Engineer: The target is dynein light chain roadblock: AEIEETLKRLQSQKGVIGLIVINSEGIPVRTTMDNATTVQYASLLHSLVANARNCVRDTDPQNDLTFLRVRSKKHEIMIAPDKDYMLIVIQNPSE

The starting design is a nanobody: EVQLVESGGGLVQPGGSLRLSCAASGFTSRIIIMGWFRQAPGQEREFVALIITQLGNTDYEDSAKGRFTISRDNAKNTVYLQMNSLKPEDTGVYFCAALVYSPERDDFVDYWGQGTQVTVSS

Folding the sequences together gives this model.
Amino acid sequence: AEIEETLKRLQSQKGVIGLIVINSEGIPVRTTMDNATTVQYASLLHSLVANARNCVRDTDPQNDLTFLRVRSKKHEIMIAPDKDYMLIVIQNPSE
Amino acid sequence: EVQLVESGGGLVQPGGSLRLSCAASGFTSRIIIMGWFRQAPGQEREFVALIITQLGNTDYEDSAKGRFTISRDNAKNTVYLQMNSLKPEDTGVYFCAALVYSPERDDFVDYWGQGTQVTVSS
């Protein structure tokens, strides 16, 4: 209960646009964004992370992706992949 | 066995500092968020600070901003709460909490420590 309230506080933090958690199958299990936006981010970022993971492993098979940050003109997307889930935070660029 | 063990509490004068530690062990799934909550006598437990462990994003309750800093030691699965400029209003039991994704439940599960006492008085 207190931790779920804390997730809602992160959503309202200045600069944070959204927070999404997807499971290993790419299905959103938590989101602070509307359904259409959540599905779009989940689908696209799941694919992006899979490609990034392959790139890291193909470069060095003993390595693995632990963190992906994508900065664009309007947003910074921070992604922490795990075997069981993927945490996604969308925020304003920090500069 | 899943455990959250807090340490670092104690008695300190107003204006003083304390550093709380919370060591997490026995978790089979990666912890998403760790944080600190506090409970004063006769009060409800209130949020103090959190960190999204793998991203480093932090958040604080209003009165803690500028005085408290949450941080994480990646190698030790431990979070810290550096508390500076302590006030009598900061007195209470400080609980560590961890939010974990459970693939079996397809949902979050929270875990709590036993708490450590912080007393700020003359």

How does it sit on the target?

Analyst: All structures and binding outcomes here are computed, not measured. Numbering runs sequentially along each chain, without an antibody scheme.

The binder's CDR2 sets L55 against a hydrophobic patch formed mostly by target strands. In CDR3, Y101 lies against target V29, D84 and Y85, while D107 and F108 meet target R30. The binder's own R30, in CDR1, forms a salt bridge with target D82. Framework residues F37, F47 and W112 cover the target helix carrying E2, I3, T6 and R9.

Engineer: Take that as the baseline. Binder I52, in CDR2, touches target L10. Would ordering I52E give me a better binder?

Analyst: No, it is predicted to be worse, and no reliable bound arrangement emerges. Placing a charged carboxylate against leucine probably costs it water without supplying a polar partner.

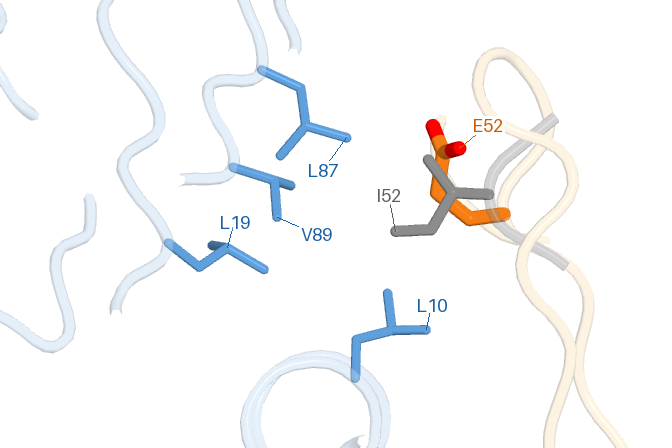
I52E near target L10, L19, L87 and V89, with the old side chain gray, the new one orange and target residues blue. These views use one predicted model apiece and draw its polar contacts as dashes; only those that persist from model to model count as bonds in the text.

Engineer: Binder Y101 rests against target V29, D84 and Y85. Should Y101H keep, gain or lose binding?

Analyst: It is expected to lose binding. Its placement is uncertain, but the smaller, more polar ring may cover those residues less well than tyrosine.

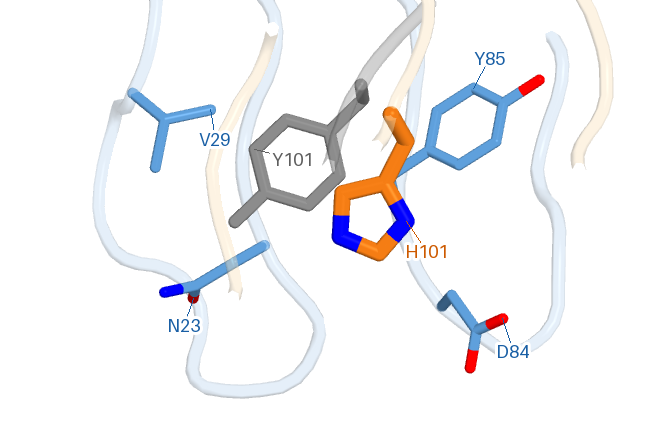
Y101H with target N23, V29, D84 and Y85.

Engineer: Further along CDR3, P103 touches target D84. How does P103K compare with the baseline?

Analyst: It is predicted to bind about as well, so proline stays. Lysine also touches target D84 but forms no salt bridge, which may be why the opposite charge brings no benefit.

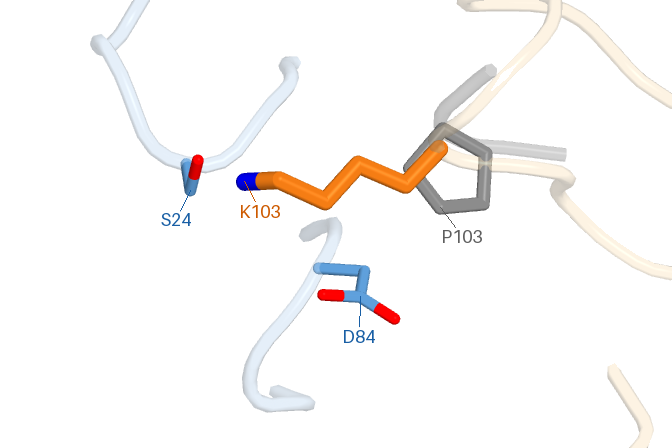
P103K beside target S24 and D84.

Engineer: In CDR2, T58 has a backbone hydrogen bond with target Q13. Does T58D enhance binding?

Analyst: No, predicted binding is essentially unaltered, and the baseline stays. The aspartate holds no steady contact. Binder I33 shifts from target L7 to T6 and L10, while binder F47 leaves target T6. These gains and losses may roughly cancel.

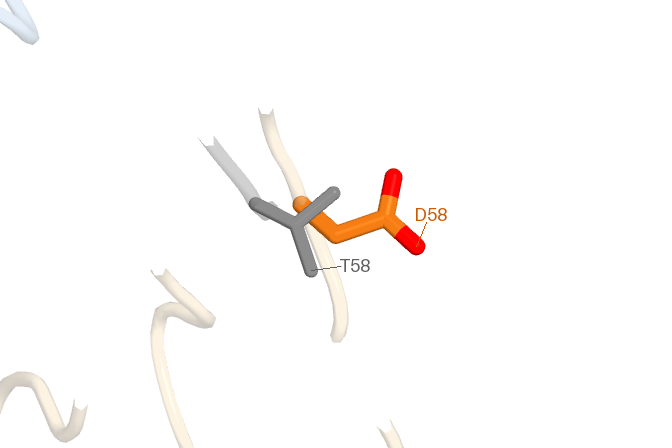
T58D, with no target residue close enough to be drawn.

Engineer: Next door, binder N57 hydrogen-bonds to Q91 on a target strand. Would N57H give me a better binder?

Analyst: No, the prediction is a worse one, without a dependable docked position. A rigid imidazole ring may fail to reproduce the amide's bond and fit the space awkwardly.

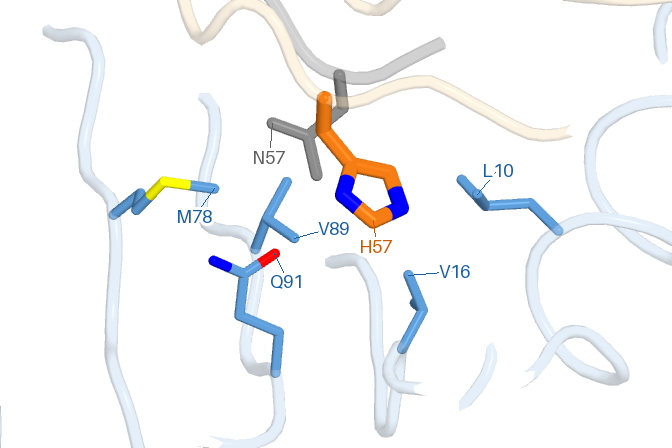
N57H among target L10, V16, M78, V89 and Q91.

Engineer: Back to binder Y101 and its contacts with target V29, D84 and Y85. Is Y101A expected to keep, gain or lose binding?

Analyst: It is expected to lose binding, and the complex is poorly defined. Alanine removes the ring altogether. Together with histidine, this suggests that tyrosine's broad surface matters.

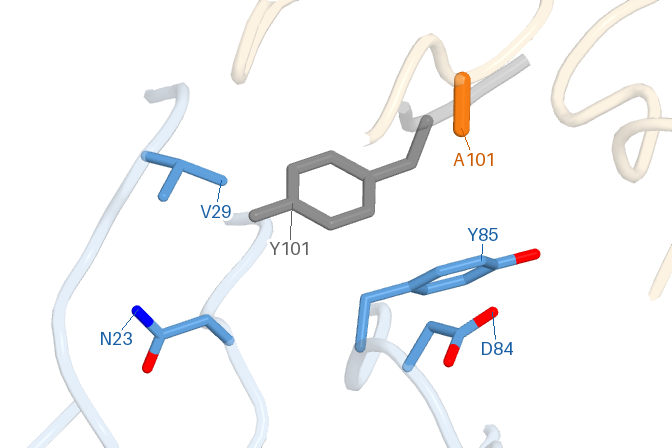
Y101A with target N23, V29, D84 and Y85.

Engineer: In CDR1, T28 only grazes target K83. How does T28D compare?

Analyst: Its modelled binding is much like the baseline's, so it is not kept. The aspartate finds no lasting partner, as might happen at the rim of an interface. Target Y85 gains a backbone hydrogen bond with binder R30 and a hydrogen bond with binder Q54, while binder F108 loses target L7.

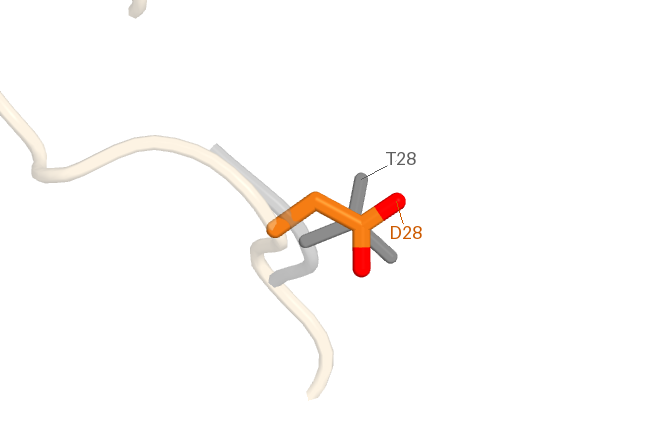
T28D, with no target residue near enough to appear.

Engineer: In the baseline's CDR3, F108 lies against target L7, V21 and R30. Is binding enhanced by F108H?

Analyst: No, it is predicted to be diminished, with no trustworthy placement. Histidine may suit these neighbours poorly, offering less nonpolar surface to the leucine and valine and no negative charge to the arginine.

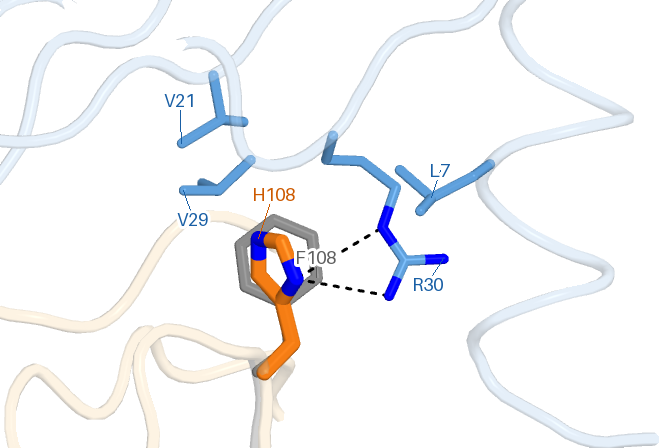
F108H near target L7, V21, V29 and R30.

Engineer: This trial combines L55M, L99I and D107W. Binder L55 contacts target F67, M78, A80, L87 and V89. In CDR3, L99 touches target I3 and L7, and D107 forms a salt bridge with target R30. Would I get a better binder?

Analyst: No, a worse one is predicted, and its contacts cannot be read reliably. Tryptophan cannot keep the salt bridge, and the other changes reshape hydrophobic contacts, but none can be blamed individually.

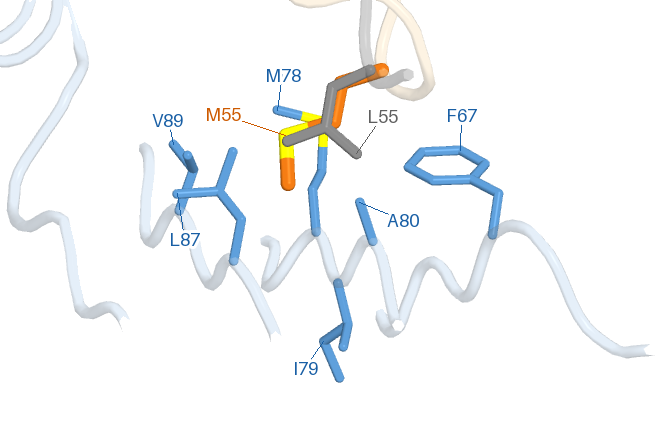
L55M against target F67, M78, I79, A80, L87 and V89.

Engineer: Now take L55F, N57I and T58D together. Binder L55 sits on that hydrophobic patch, N57 bonds to target Q91, and T58 has its backbone bond with target Q13. Is binding kept, gained or lost?

Analyst: A gain is predicted, and all three changes enter the baseline. Binder F55 keeps leucine's partners and adds target I79, I57 meets target M78, and D58 forms a salt bridge with target K14. Binder I32 also reaches target L87, while binder L99 and F108 lose target L7.

Fuller hydrophobic coverage of the strands is a plausible reason. T58D alone makes little difference, but this combination does not separate the contributions.

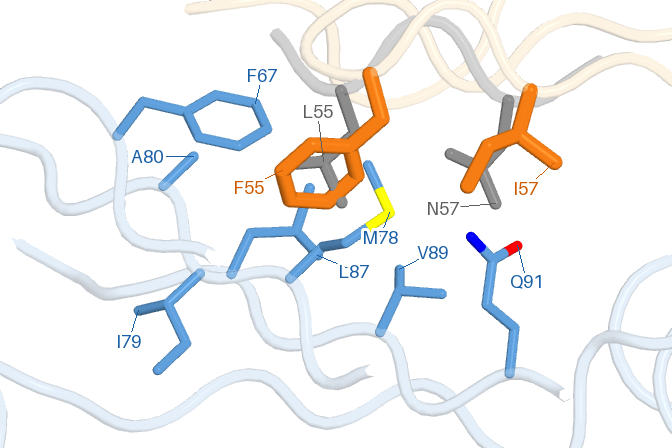
L55F and N57I with target F67, M78, I79, A80, L87, V89 and Q91.

Engineer: In this baseline, binder Y101 touches target V29 and Y85. How does Y101N compare?

Analyst: It is modelled to bind more weakly. Asparagine merely brushes target Y85. Binder D58 also loses its bridge to target K14, and binder P103 its contact with target D84. Again, a smaller side chain seems unable to span tyrosine's site.

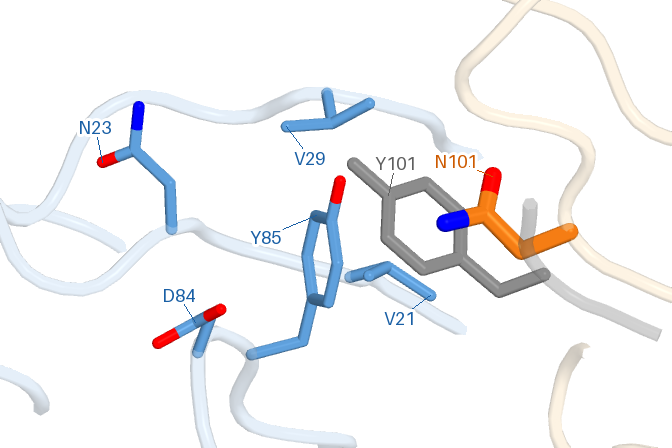
Y101N near target V21, N23, V29, D84 and Y85.

Engineer: Binder F55 covers the hydrophobic patch, L99 touches target I3, and F108 now meets target E4, V21 and R30. Do F55I, L99V and F108E together enhance binding?

Analyst: No, computed binding is about the same, so none is carried forward. Binder I55 retains only target M78, L87 and V89, and binder I57 loses target M78. V99 still touches target I3, while E108 lies against target R30 and forms a salt bridge with it.

In CDR1, S29 gains a hydrogen bond to target D84, and binder R30 gains backbone hydrogen bonds with target D82 and Y85. The new polar contacts may offset the lost packing.

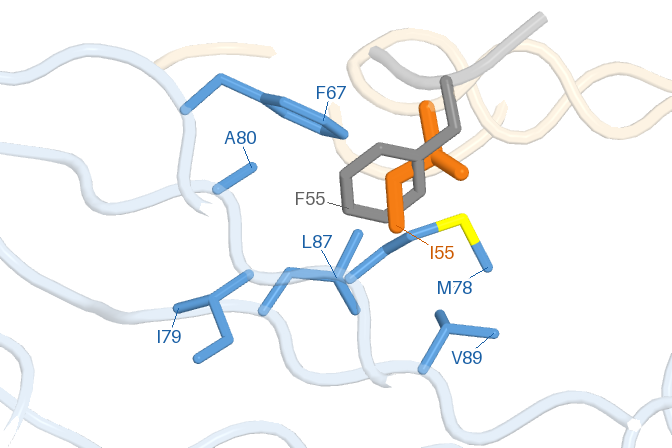
F55I against target F67, M78, I79, A80, L87 and V89.

Engineer: Binder F55 contacts target F67, M78, I79, A80, L87 and V89. Would ordering F55Y give me a better binder?

Analyst: No, it is predicted to be far worse, with no credible bound arrangement. Tyrosine adds only a hydroxyl, but this nonpolar patch probably lacks either room or a hydrogen-bond partner for it.

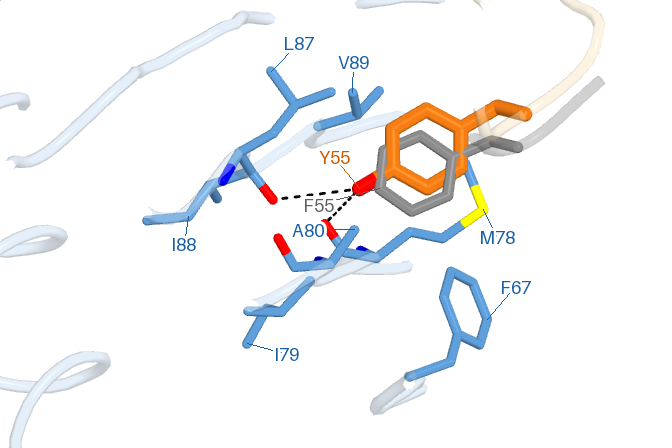
F55Y among target F67, M78, I79, A80, L87, I88 and V89.

Engineer: Binder L99 touches I3 on the target helix. Should L99K keep, gain or lose binding?

Analyst: It is expected to lose binding. Lysine keeps that contact and forms a salt bridge with target E4, but also comes close to target R30. Repulsion from the arginine, plus the cost of partly burying a charge, may outweigh the bridge.

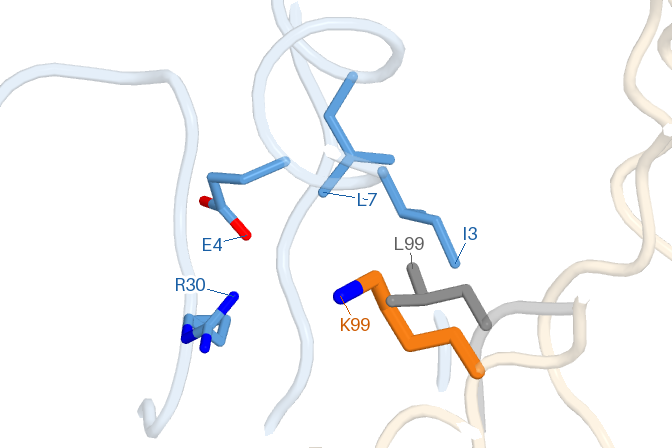
L99K with target I3, E4, L7 and R30.

Engineer: Binder D58 and D107 form salt bridges with target K14 and R30 respectively, and binder D106 skims target V29. How does the combination of D58W, D106L and D107Y compare with the baseline?

Analyst: It is predicted to bind far more weakly, and its position on the target is unresolved. Swapping three carboxylates for bulky, uncharged groups rules out both bridges and may cause crowding. Both trials that replace binder D107 fare poorly, though neither isolates it.

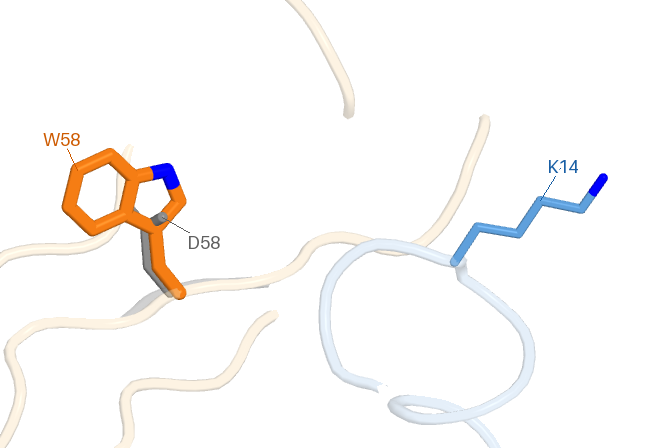
D58W beside target K14.

Engineer: In CDR2, Q54 lies against target A80 and L87. Does Q54K enhance binding?

Analyst: Yes, predicted binding is enhanced, and K54 joins the baseline. It keeps both contacts and adds a salt bridge with target D82. Lysine probably suits this spot because its hydrocarbon stem can rest on the patch while its charged tip reaches the acidic loop.

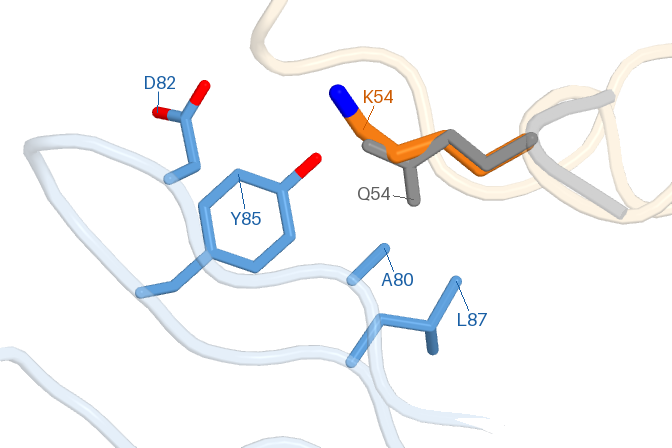
Q54K near target A80, D82, Y85 and L87.

Engineer: Binder F108 now contacts target V21 and R30. Would F108L give me a better binder than I have?

Analyst: Yes, a better one is predicted, and the change is kept. Leucine holds the same partners. Binder I33 moves from target L7 to T6, and binder D58 gains a backbone hydrogen bond with target Q13. However, binder D110 approaches the like-charged target E2, and binder F37 and F47 lose target I3 and T6 respectively. Leucine may fit more comfortably, but the contacts do not clearly explain the gain.

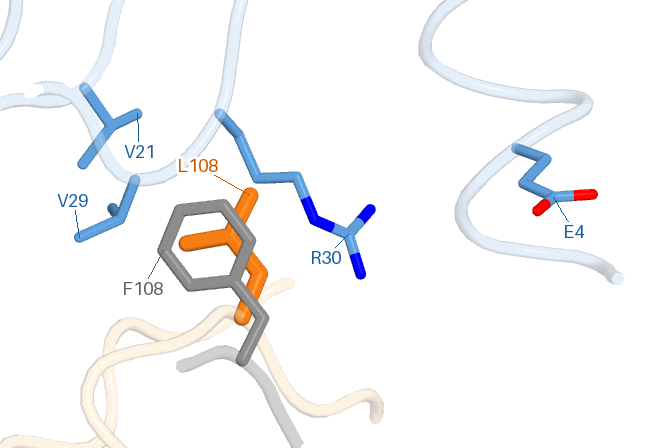
F108L with target E4, V21, V29 and R30.

Engineer: Which design comes out best overall?

Analyst: The one carrying Q54K, L55F, N57I, T58D and F108L: EVQLVESGGGLVQPGGSLRLSCAASGFTSRIIIMGWFRQAPGQEREFVALIITKFGIDDYEDSAKGRFTISRDNAKNTVYLQMNSLKPEDTGVYFCAALVYSPERDDLVDYWGQGTQVTVSS

It is predicted to bind far better than the start, and its interface is confidently modelled.

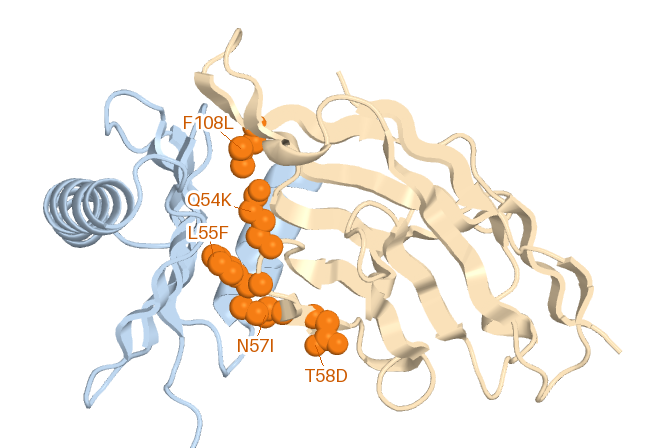
The whole final complex, with the target pale blue, the binder pale orange and side chains that differ from the start as orange spheres.

Engineer: What does this target want from a binder?

Analyst: The predictions favor nonpolar coverage of the target patch around M78, A80, L87 and V89, here from binder F55 and I57, whose benefit is seen only in combination. Beside them, they favor lysine at binder position 54, although its bridge to target D82 is absent from the final model.

Against the target helix, they favor keeping binder I52 and an aliphatic residue at 99. Elsewhere in CDR3, they favor tyrosine at 101, leucine at 108 against target V21 and R30, and probably aspartate at 107 to pair with that arginine. Binder positions 28, 58 and 103 each tolerate the charged residue tried there singly, without a clear gain.

They argue against a hydroxyl on the ring at binder position 55, glutamate at 52, histidine at 57 or 108, smaller residues at 101, and replacing the aspartates at 58, 106 and 107 together with bulky groups. Lysine at 99 is also disfavored despite its salt bridge, which suggests that a new charge has to suit all its neighbours.